The target was a DUF1508 domain-containing protein from Cyanobacteriota, or possibly one domain of it: MRAPAAERYVLRENCTGSYLSLNHQTQSIEGVSSVEAAWNYHSHEGAVNHALLIGQTHGETPDVVKLA

The starting binder was a nanobody of 123 residues: QWQLVESGGGLVQAGGSLRLSCTASGFDILLFLMGWYRQTAGNEREWVAFINSDGDTTYADSVKGRFTISRDNAKNTVYLQMNSLKPEDTAVYYCAAIFHVRFRGRPSRSTYWGQGTPVTVSS

Structure prediction before any mutation:
């Protein structure tokens, strides 16, 4: 089922400005160079929760960026 | 805030079956290595099964062929189907979400746990 056309959010690493996505081969959250490759969140709360988990795990909390 | 909630535990006779559920809220299970562990009093948690984002599964030797891990992404839920249960399967079963992050070649890992669901298998 197609998700509704709702708000979308991505995460962006502060240091490099890289967006974040799941690398299926390594099973880890890693930087990607384009917003089109970034993992899309469909709620602000979901994006914030994942950003905080990343910060707790790695020590650097990424920015939550709302897509236009 | 996030949460993992296990359910489906209980008392069952040897040879019986149970299906455990673990529903996540506040995060997308596709971003995690999801799994089940179990624990008896006085012992460390013992790994039981994992399912990764691609749907690949792995099992501890003691449960292989009897237990099946699966997931329903639409419900953000992971399951453990436990068949041919034995008294030694008696434990508190915990859902685990394993989170891996790698920035600039530096990996980090953490494990997030539910509160557990007790399973008792009577002989």
């Amino acid at each position: 089922m197609r998700a509704p056309a709702a708000e979308r959010y991505v995460l962006r690493e502060n240091c490099t400005g890289s967006y974040l996505s799941l690398n299926h081969q390594t099973q880890s959250i890693e930087g990607v160079s384009s917003v089109e490759a970034a993992w899309n969140y469909h709620s602000h709360e979901g994006a914030v929760n994942h950003a905080l988990l990343i910060g707790q795990t790695h020590g650097e909390t990424p920015d939550v960026v709302k897509l236009a | 805030q996030w949460q993992l909630v296990e359910s489906g535990g209980g008392l069952v006779q040897a040879g019986g079956s149970l299906r455990l559920s673990c529903t996540a809220s506040g995060f997308d299970i596709l971003l995690f290595l999801m799994g089940w562990y179990r624990q008896t009093a006085g012992n460390e948690r013992e790994w039981v099964a994992f399912i990764n984002s691609d749907g690949d599964t792995t099992y501890a030797d003691s449960v292989k062929g009897r237990f099946t891990i699966s997931r329903d992404n639409a419900k953000n839920t992971v399951y453990l189907q436990m068949n041919s249960l034995k008294p030694e399967d008696t434990a508190v079963y915990y859902c685990a979400a394993i989170f891996h992050v790698r920035f600039r070649g530096r990996p980090s890992r953490s494990t997030y746990w539910g509160q557990g669901t007790p399973v008792t298998v009577s002989s």

The site had two main parts. A target helix presented H50, L53, I54, T57 and H58, and beside it ran a strand that included Q27, S28, I29 and E30. Target loops added H24, W39 and Y41. Residues are numbered sequentially along each chain, without an antibody numbering scheme. None of these nanobodies was made or tested, so every structure and binding outcome is a prediction. Each candidate carried one substitution and was compared with the baseline, the best design up to that point.

The first candidate changed R to P at position 102, in the binder's CDR3 loop. R102 made a backbone-to-backbone hydrogen bond with target I29, and its side chain lay against target E30 in a salt bridge. Predicted binding went down sharply, and the starting design remained the baseline. The variant could not be placed reliably on the target, so there were no new contacts to read. Proline lacks an amide hydrogen and restricts the backbone, which probably spoiled the pairing with the target strand, though the lost charge may also have mattered.

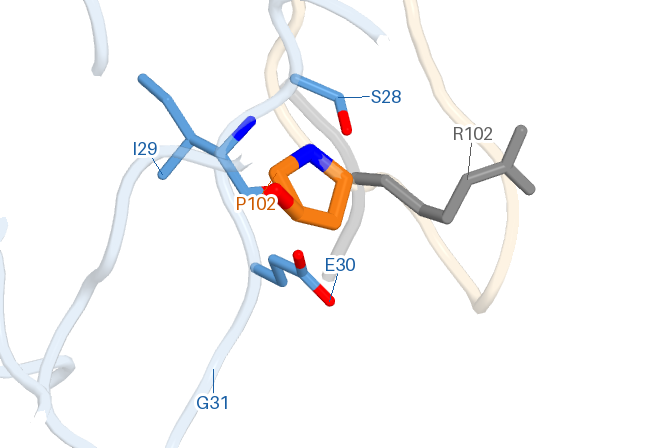
R to P at binder position 102 beside target S28, I29, E30 and G31, with the old side chain in gray, the new one in orange and the target residues in blue. Only one of the repeated predictions is pictured each time, with dashes for its possible hydrogen bonds; the text follows the consensus of the predictions, so the two can differ.

Next came H to T at position 100, where the binder's histidine rested on target S28 and also paired its backbone with target I29. Computationally, this binder compared favorably with the baseline, and it took over that role. T100 kept both contacts. Elsewhere, binder F27 reached target L53, while binder R106 lost its salt bridge to target E60. Threonine branches at its beta carbon and favors an extended backbone, so it may have steadied the strand pairing.

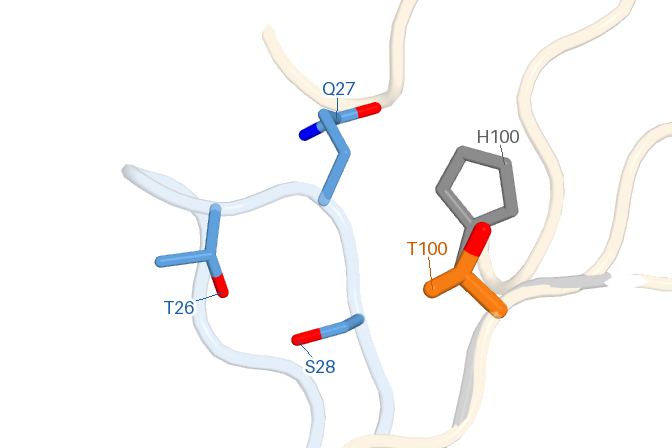
H to T at binder position 100, with target T26, Q27 and S28.

The same spot was then changed again, from T to N at position 100, replacing the threonine that lay along target S28 and I29. The variant showed reduced predicted binding, so T100 stayed. Asparagine preserved those contacts and added a hydrogen bond to the backbone of target Q27, although binder F27 left target L53. Its weaker preference for a strand shape may have outweighed the extra bond.

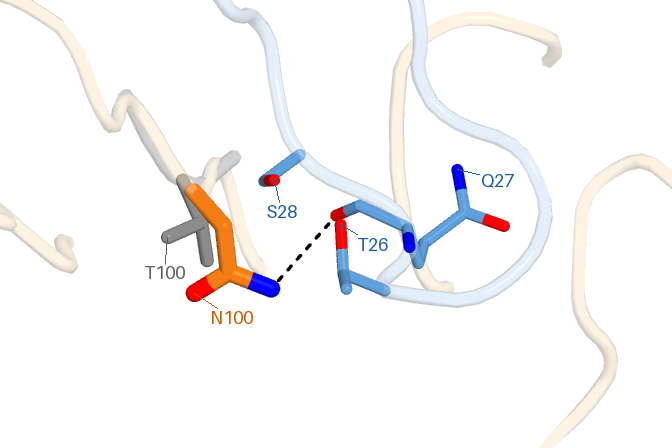
T to N at binder position 100, with target T26, Q27 and S28.

In CDR2, a candidate changed D to K at position 54. The aspartate had touched target H24 and hydrogen-bonded to it. With this substitution, modelled binding stayed about where it was, and the baseline was kept. Lysine still leaned on H24 but without the hydrogen bond, suggesting that neither that bond nor the negative charge was essential.

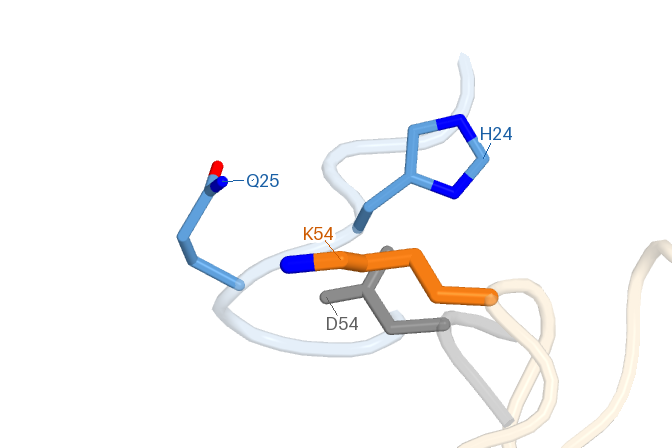
D to K at binder position 54, near target H24 and Q25.

In CDR1, L to W at position 31 replaced a leucine nestled among target L22, W39, Y41 and H50. Swapping in tryptophan left a weaker predicted binder, and leucine was retained. The new ring kept the aromatic neighbors but traded target L22 for I29, and over in CDR3, binder R102 lost its hold on target E30. The larger side chain probably fitted only by shifting other parts of the interface.

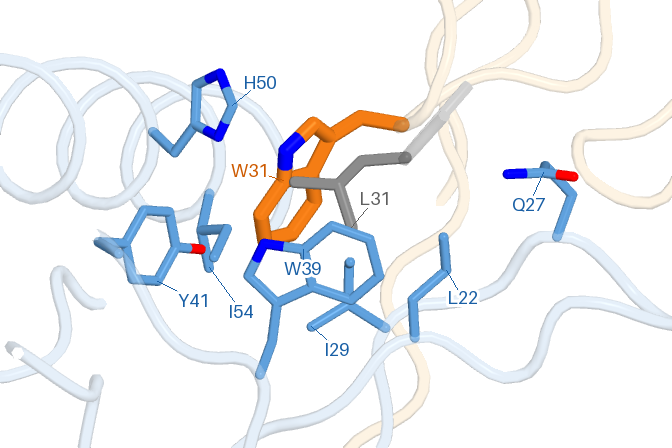
L to W at binder position 31, among target L22, I29, W39, Y41 and H50.

Back in CDR3, V to T at position 101 altered a valine that sat against I54, T57 and H58 on the target helix. The baseline was predicted to be the better binder by a wide margin, and V101 stayed. Threonine touched target I29 and H58 and hydrogen-bonded to the latter, but no longer met I54 or T57. The two side chains are nearly the same shape, so the likely cost was putting a hydroxyl where a methyl group had been tucked away from water.

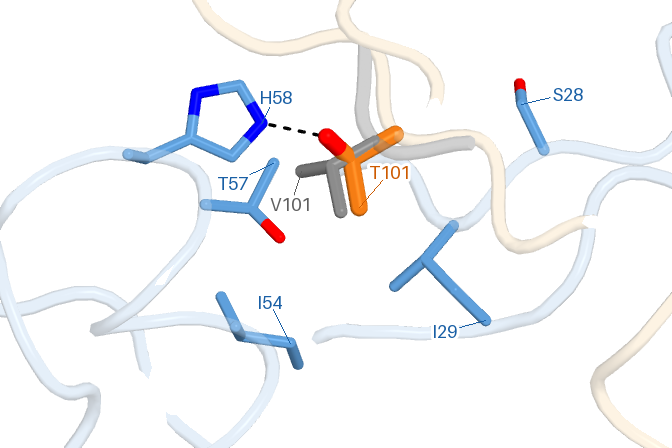
V to T at binder position 101, with target I29, I54, T57 and H58.

Another candidate changed F to L at position 103, where the binder's ring contacted target E13, L20, I54 and H58. Predicted binding went up, and L103 joined T100 in the baseline. Leucine kept target L20 and H58, gave up E13 and I54, and picked up E30. Its neighbors gained too, with binder V101 meeting target I29 and binder R104 meeting target C15 and T16. A smaller hydrophobic residue may have let this stretch of CDR3 settle more comfortably.

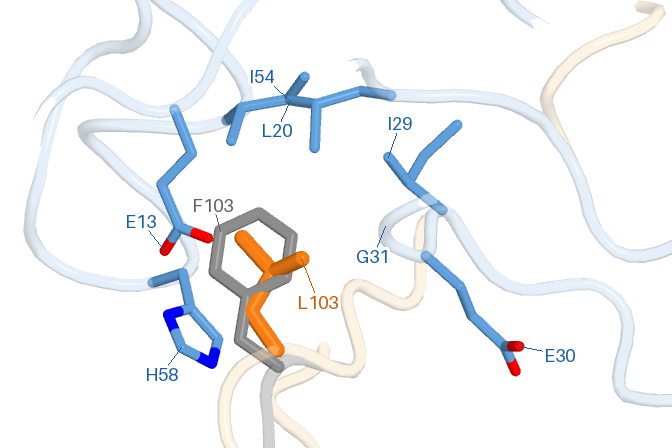
F to L at binder position 103, with target E13, L20, E30, I54 and H58.

Toward the end of CDR3, Y to F at position 112 removed the hydroxyl from a ring that lay on target L53. In the computation, this binder bound comparably to the baseline, which kept its tyrosine. Phenylalanine made the same contact with L53, so the hydroxyl seemed to add little in this setting.

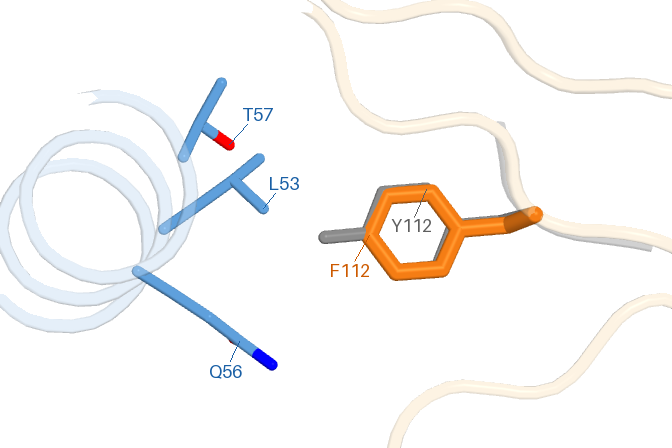
Y to F at binder position 112, beside target L53, Q56 and T57.

CDR2 came up again with D to L at position 54, replacing the aspartate that touched and hydrogen-bonded to target H24. The variant showed improved predicted binding and became the baseline. Leucine rested against H24 with no hydrogen bond, and binder F27 gained a contact with target H50. Since lysine had made little difference here, a plausible reading is that the histidine ring was better covered by an uncharged, hydrophobic side chain than by one of either charge.

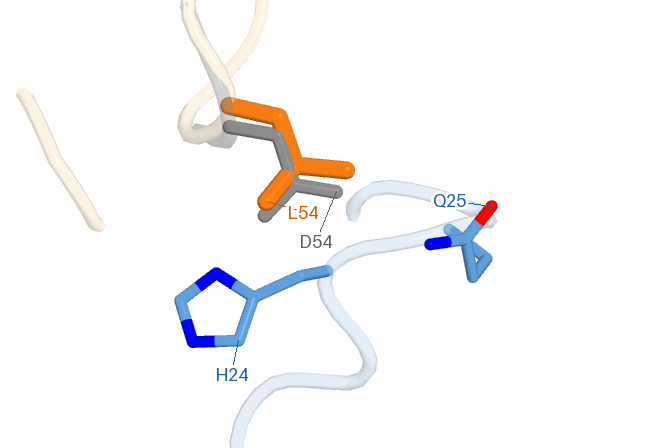
D to L at binder position 54, near target H24 and Q25.

The next substitution was V to I at position 101. In this baseline, the valine touched target I29, I54, T57 and H58. With the extra carbon, computed binding went down, so valine was kept. Isoleucine reached the same target residues, while nearby contacts shifted: binder S108 gained a hydrogen bond to target H58, and the backbone of binder R106 lost one. The contacts alone did not explain the drop, though a space already filled by valine would be consistent with it.

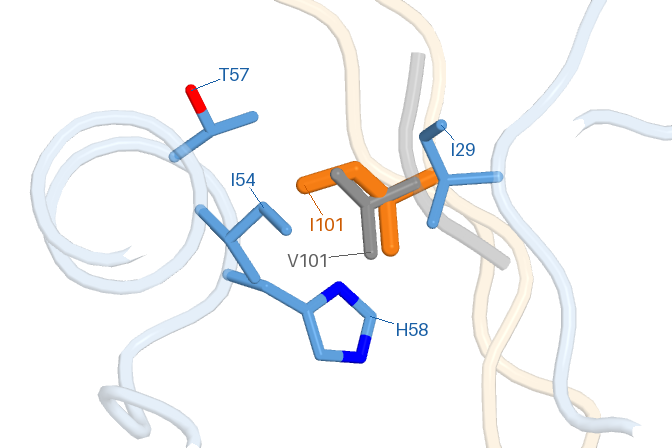
V to I at binder position 101, with target I29, I54, T57 and H58.

Two residues away, F to L at position 99 replaced a ring that spanned target I29, L53, I54 and T57. Swapping in leucine gave a stronger predicted binder, and L99 was carried forward. It touched only L53 and I54, but binder F32 now met target H50, and binder L103 and S108 gained hydrogen bonds to target H58. Some CDR1 contacts were lost. Leucine may have supplied enough hydrophobic surface for the helix while leaving its neighbors room to adjust.

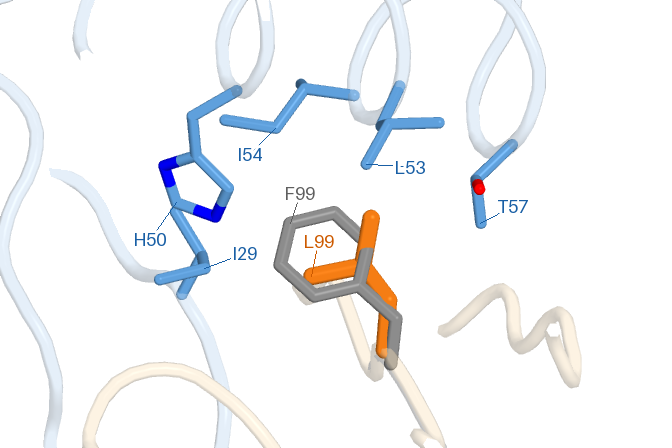
F to L at binder position 99, with target I29, H50, L53, I54 and T57.

A further CDR3 candidate changed P to N at position 107, where the proline only grazed target H58. It was predicted to roughly match the baseline and was not adopted. Asparagine was just as peripheral, which probably explains the tolerance, although binder R102 did regain its salt bridge to target E30.

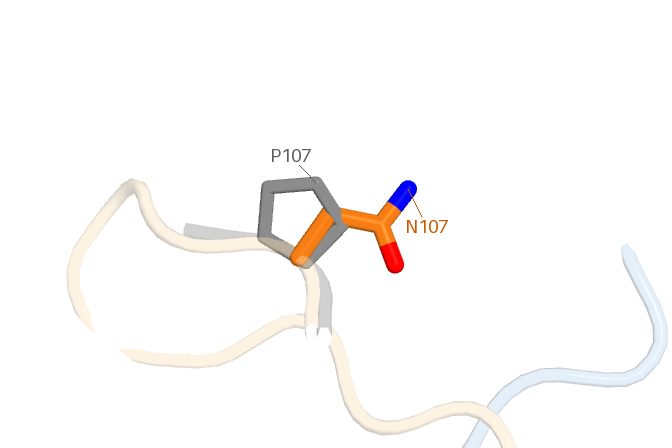
P to N at binder position 107, with no target residue close enough to be drawn.

Then came L to Q at position 99, exchanging the leucine on target L53 and I54 for a polar residue of similar size. Predicted binding fell, and leucine stayed. Glutamine left both residues, touching target I29 and hydrogen-bonding to target H50 instead. The backbones of binder L30 and F32 also lost their hydrogen bonds to target Q27. The new polar contact apparently could not make up for leaving the hydrophobic face of the helix.

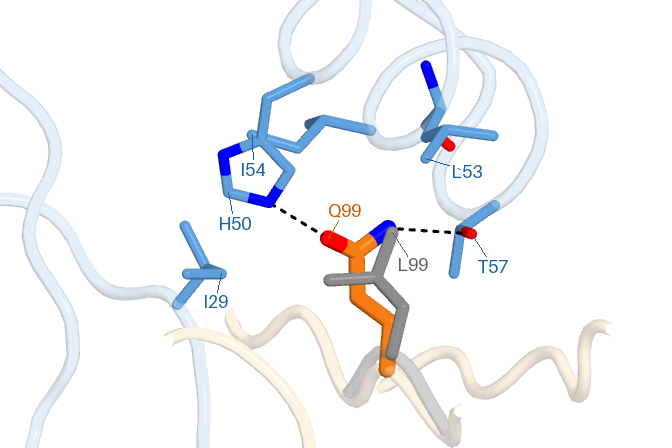
L to Q at binder position 99, with target I29, H50, L53, I54 and T57.

The substitution R to K at position 106 shortened a binder side chain that lay against target H58 and hydrogen-bonded to its backbone. Computationally, the lysine version bound about as well as the baseline, which kept R106. Lysine held the contact with H58 but lost the hydrogen bond, suggesting that either long, positive side chain could serve.

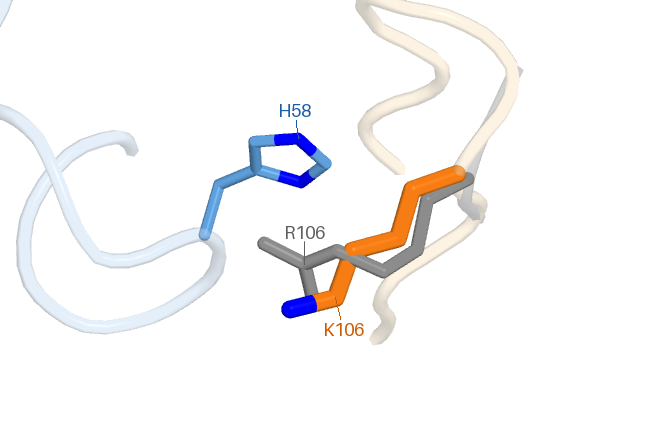
R to K at binder position 106, beside target H58.

Another candidate, L to F at position 103, restored the starting residue in the current baseline. The leucine touched target L20, E30 and H58, and its backbone hydrogen-bonded to H58. This variant showed reduced binding in the model, so L103 remained. Phenylalanine added target E13 but lost that hydrogen bond, and binder R104 came away from target C15 and T16. This mirrored the earlier comparison and supported the idea that the ring was too bulky for the loop to sit well.

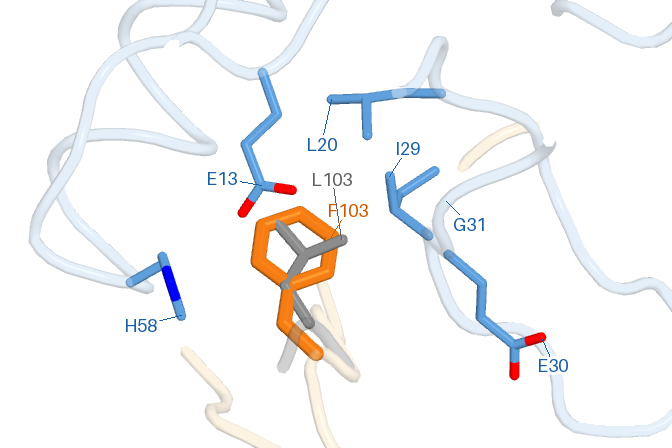
L to F at binder position 103, with target E13, L20, E30 and H58.

In CDR2, N to D at position 52 put a charge on a residue that only brushed target Q27. With this change, expected binding stayed about level, and the baseline was unchanged. Aspartate had equally little contact. The backbone hydrogen bonds from binder L30 and F32 to target Q27 disappeared, and the contacts did not show why that carried no clear cost.

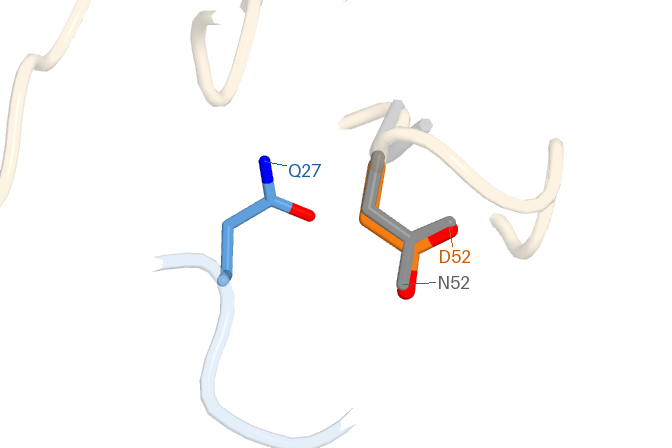
N to D at binder position 52, beside target Q27.

The best design overall combined D to L at position 54, F to L at position 99, H to T at position 100 and F to L at position 103. Its interface was modelled with confidence, and its predicted binding was far better than that of the starting nanobody.

Its sequence was: QWQLVESGGGLVQAGGSLRLSCTASGFDILLFLMGWYRQTAGNEREWVAFINSLGDTTYADSVKGRFTISRDNAKNTVYLQMNSLKPEDTAVYYCAAILTVRLRGRPSRSTYWGQGTPVTVSS

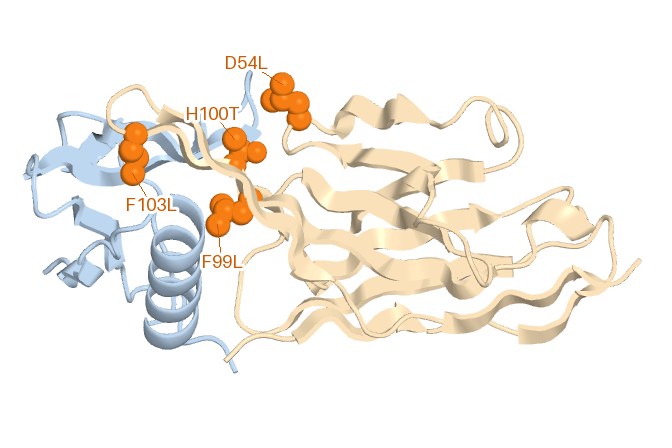
The whole final complex, with the target in pale blue, the binder in pale orange and the side chains that differ from the start as orange spheres.

For this target, the predictions favored a CDR3 that paired its backbone with the strand at target I29 and set modestly sized hydrophobic side chains against the helix. Binder positions 99 to 103 carried that arrangement, with leucine preferred at 99 and 103, threonine at 100, valine at 101, and a residue at 102 whose backbone could still pair, as arginine's did. Around this core, they favored leucine at binder position 31 against target W39, Y41 and H50, and leucine at binder position 54 against target H24. Binder positions 52, 106, 107 and 112 each tolerated the one alternative tried.

The predictions argued against proline at binder position 102, polar side chains at 99 or 101, asparagine or histidine at 100, and extra bulk at 31, 99, 101 or 103. In the core, a side chain of suitable size and shape tended to count for more than an added hydrogen bond.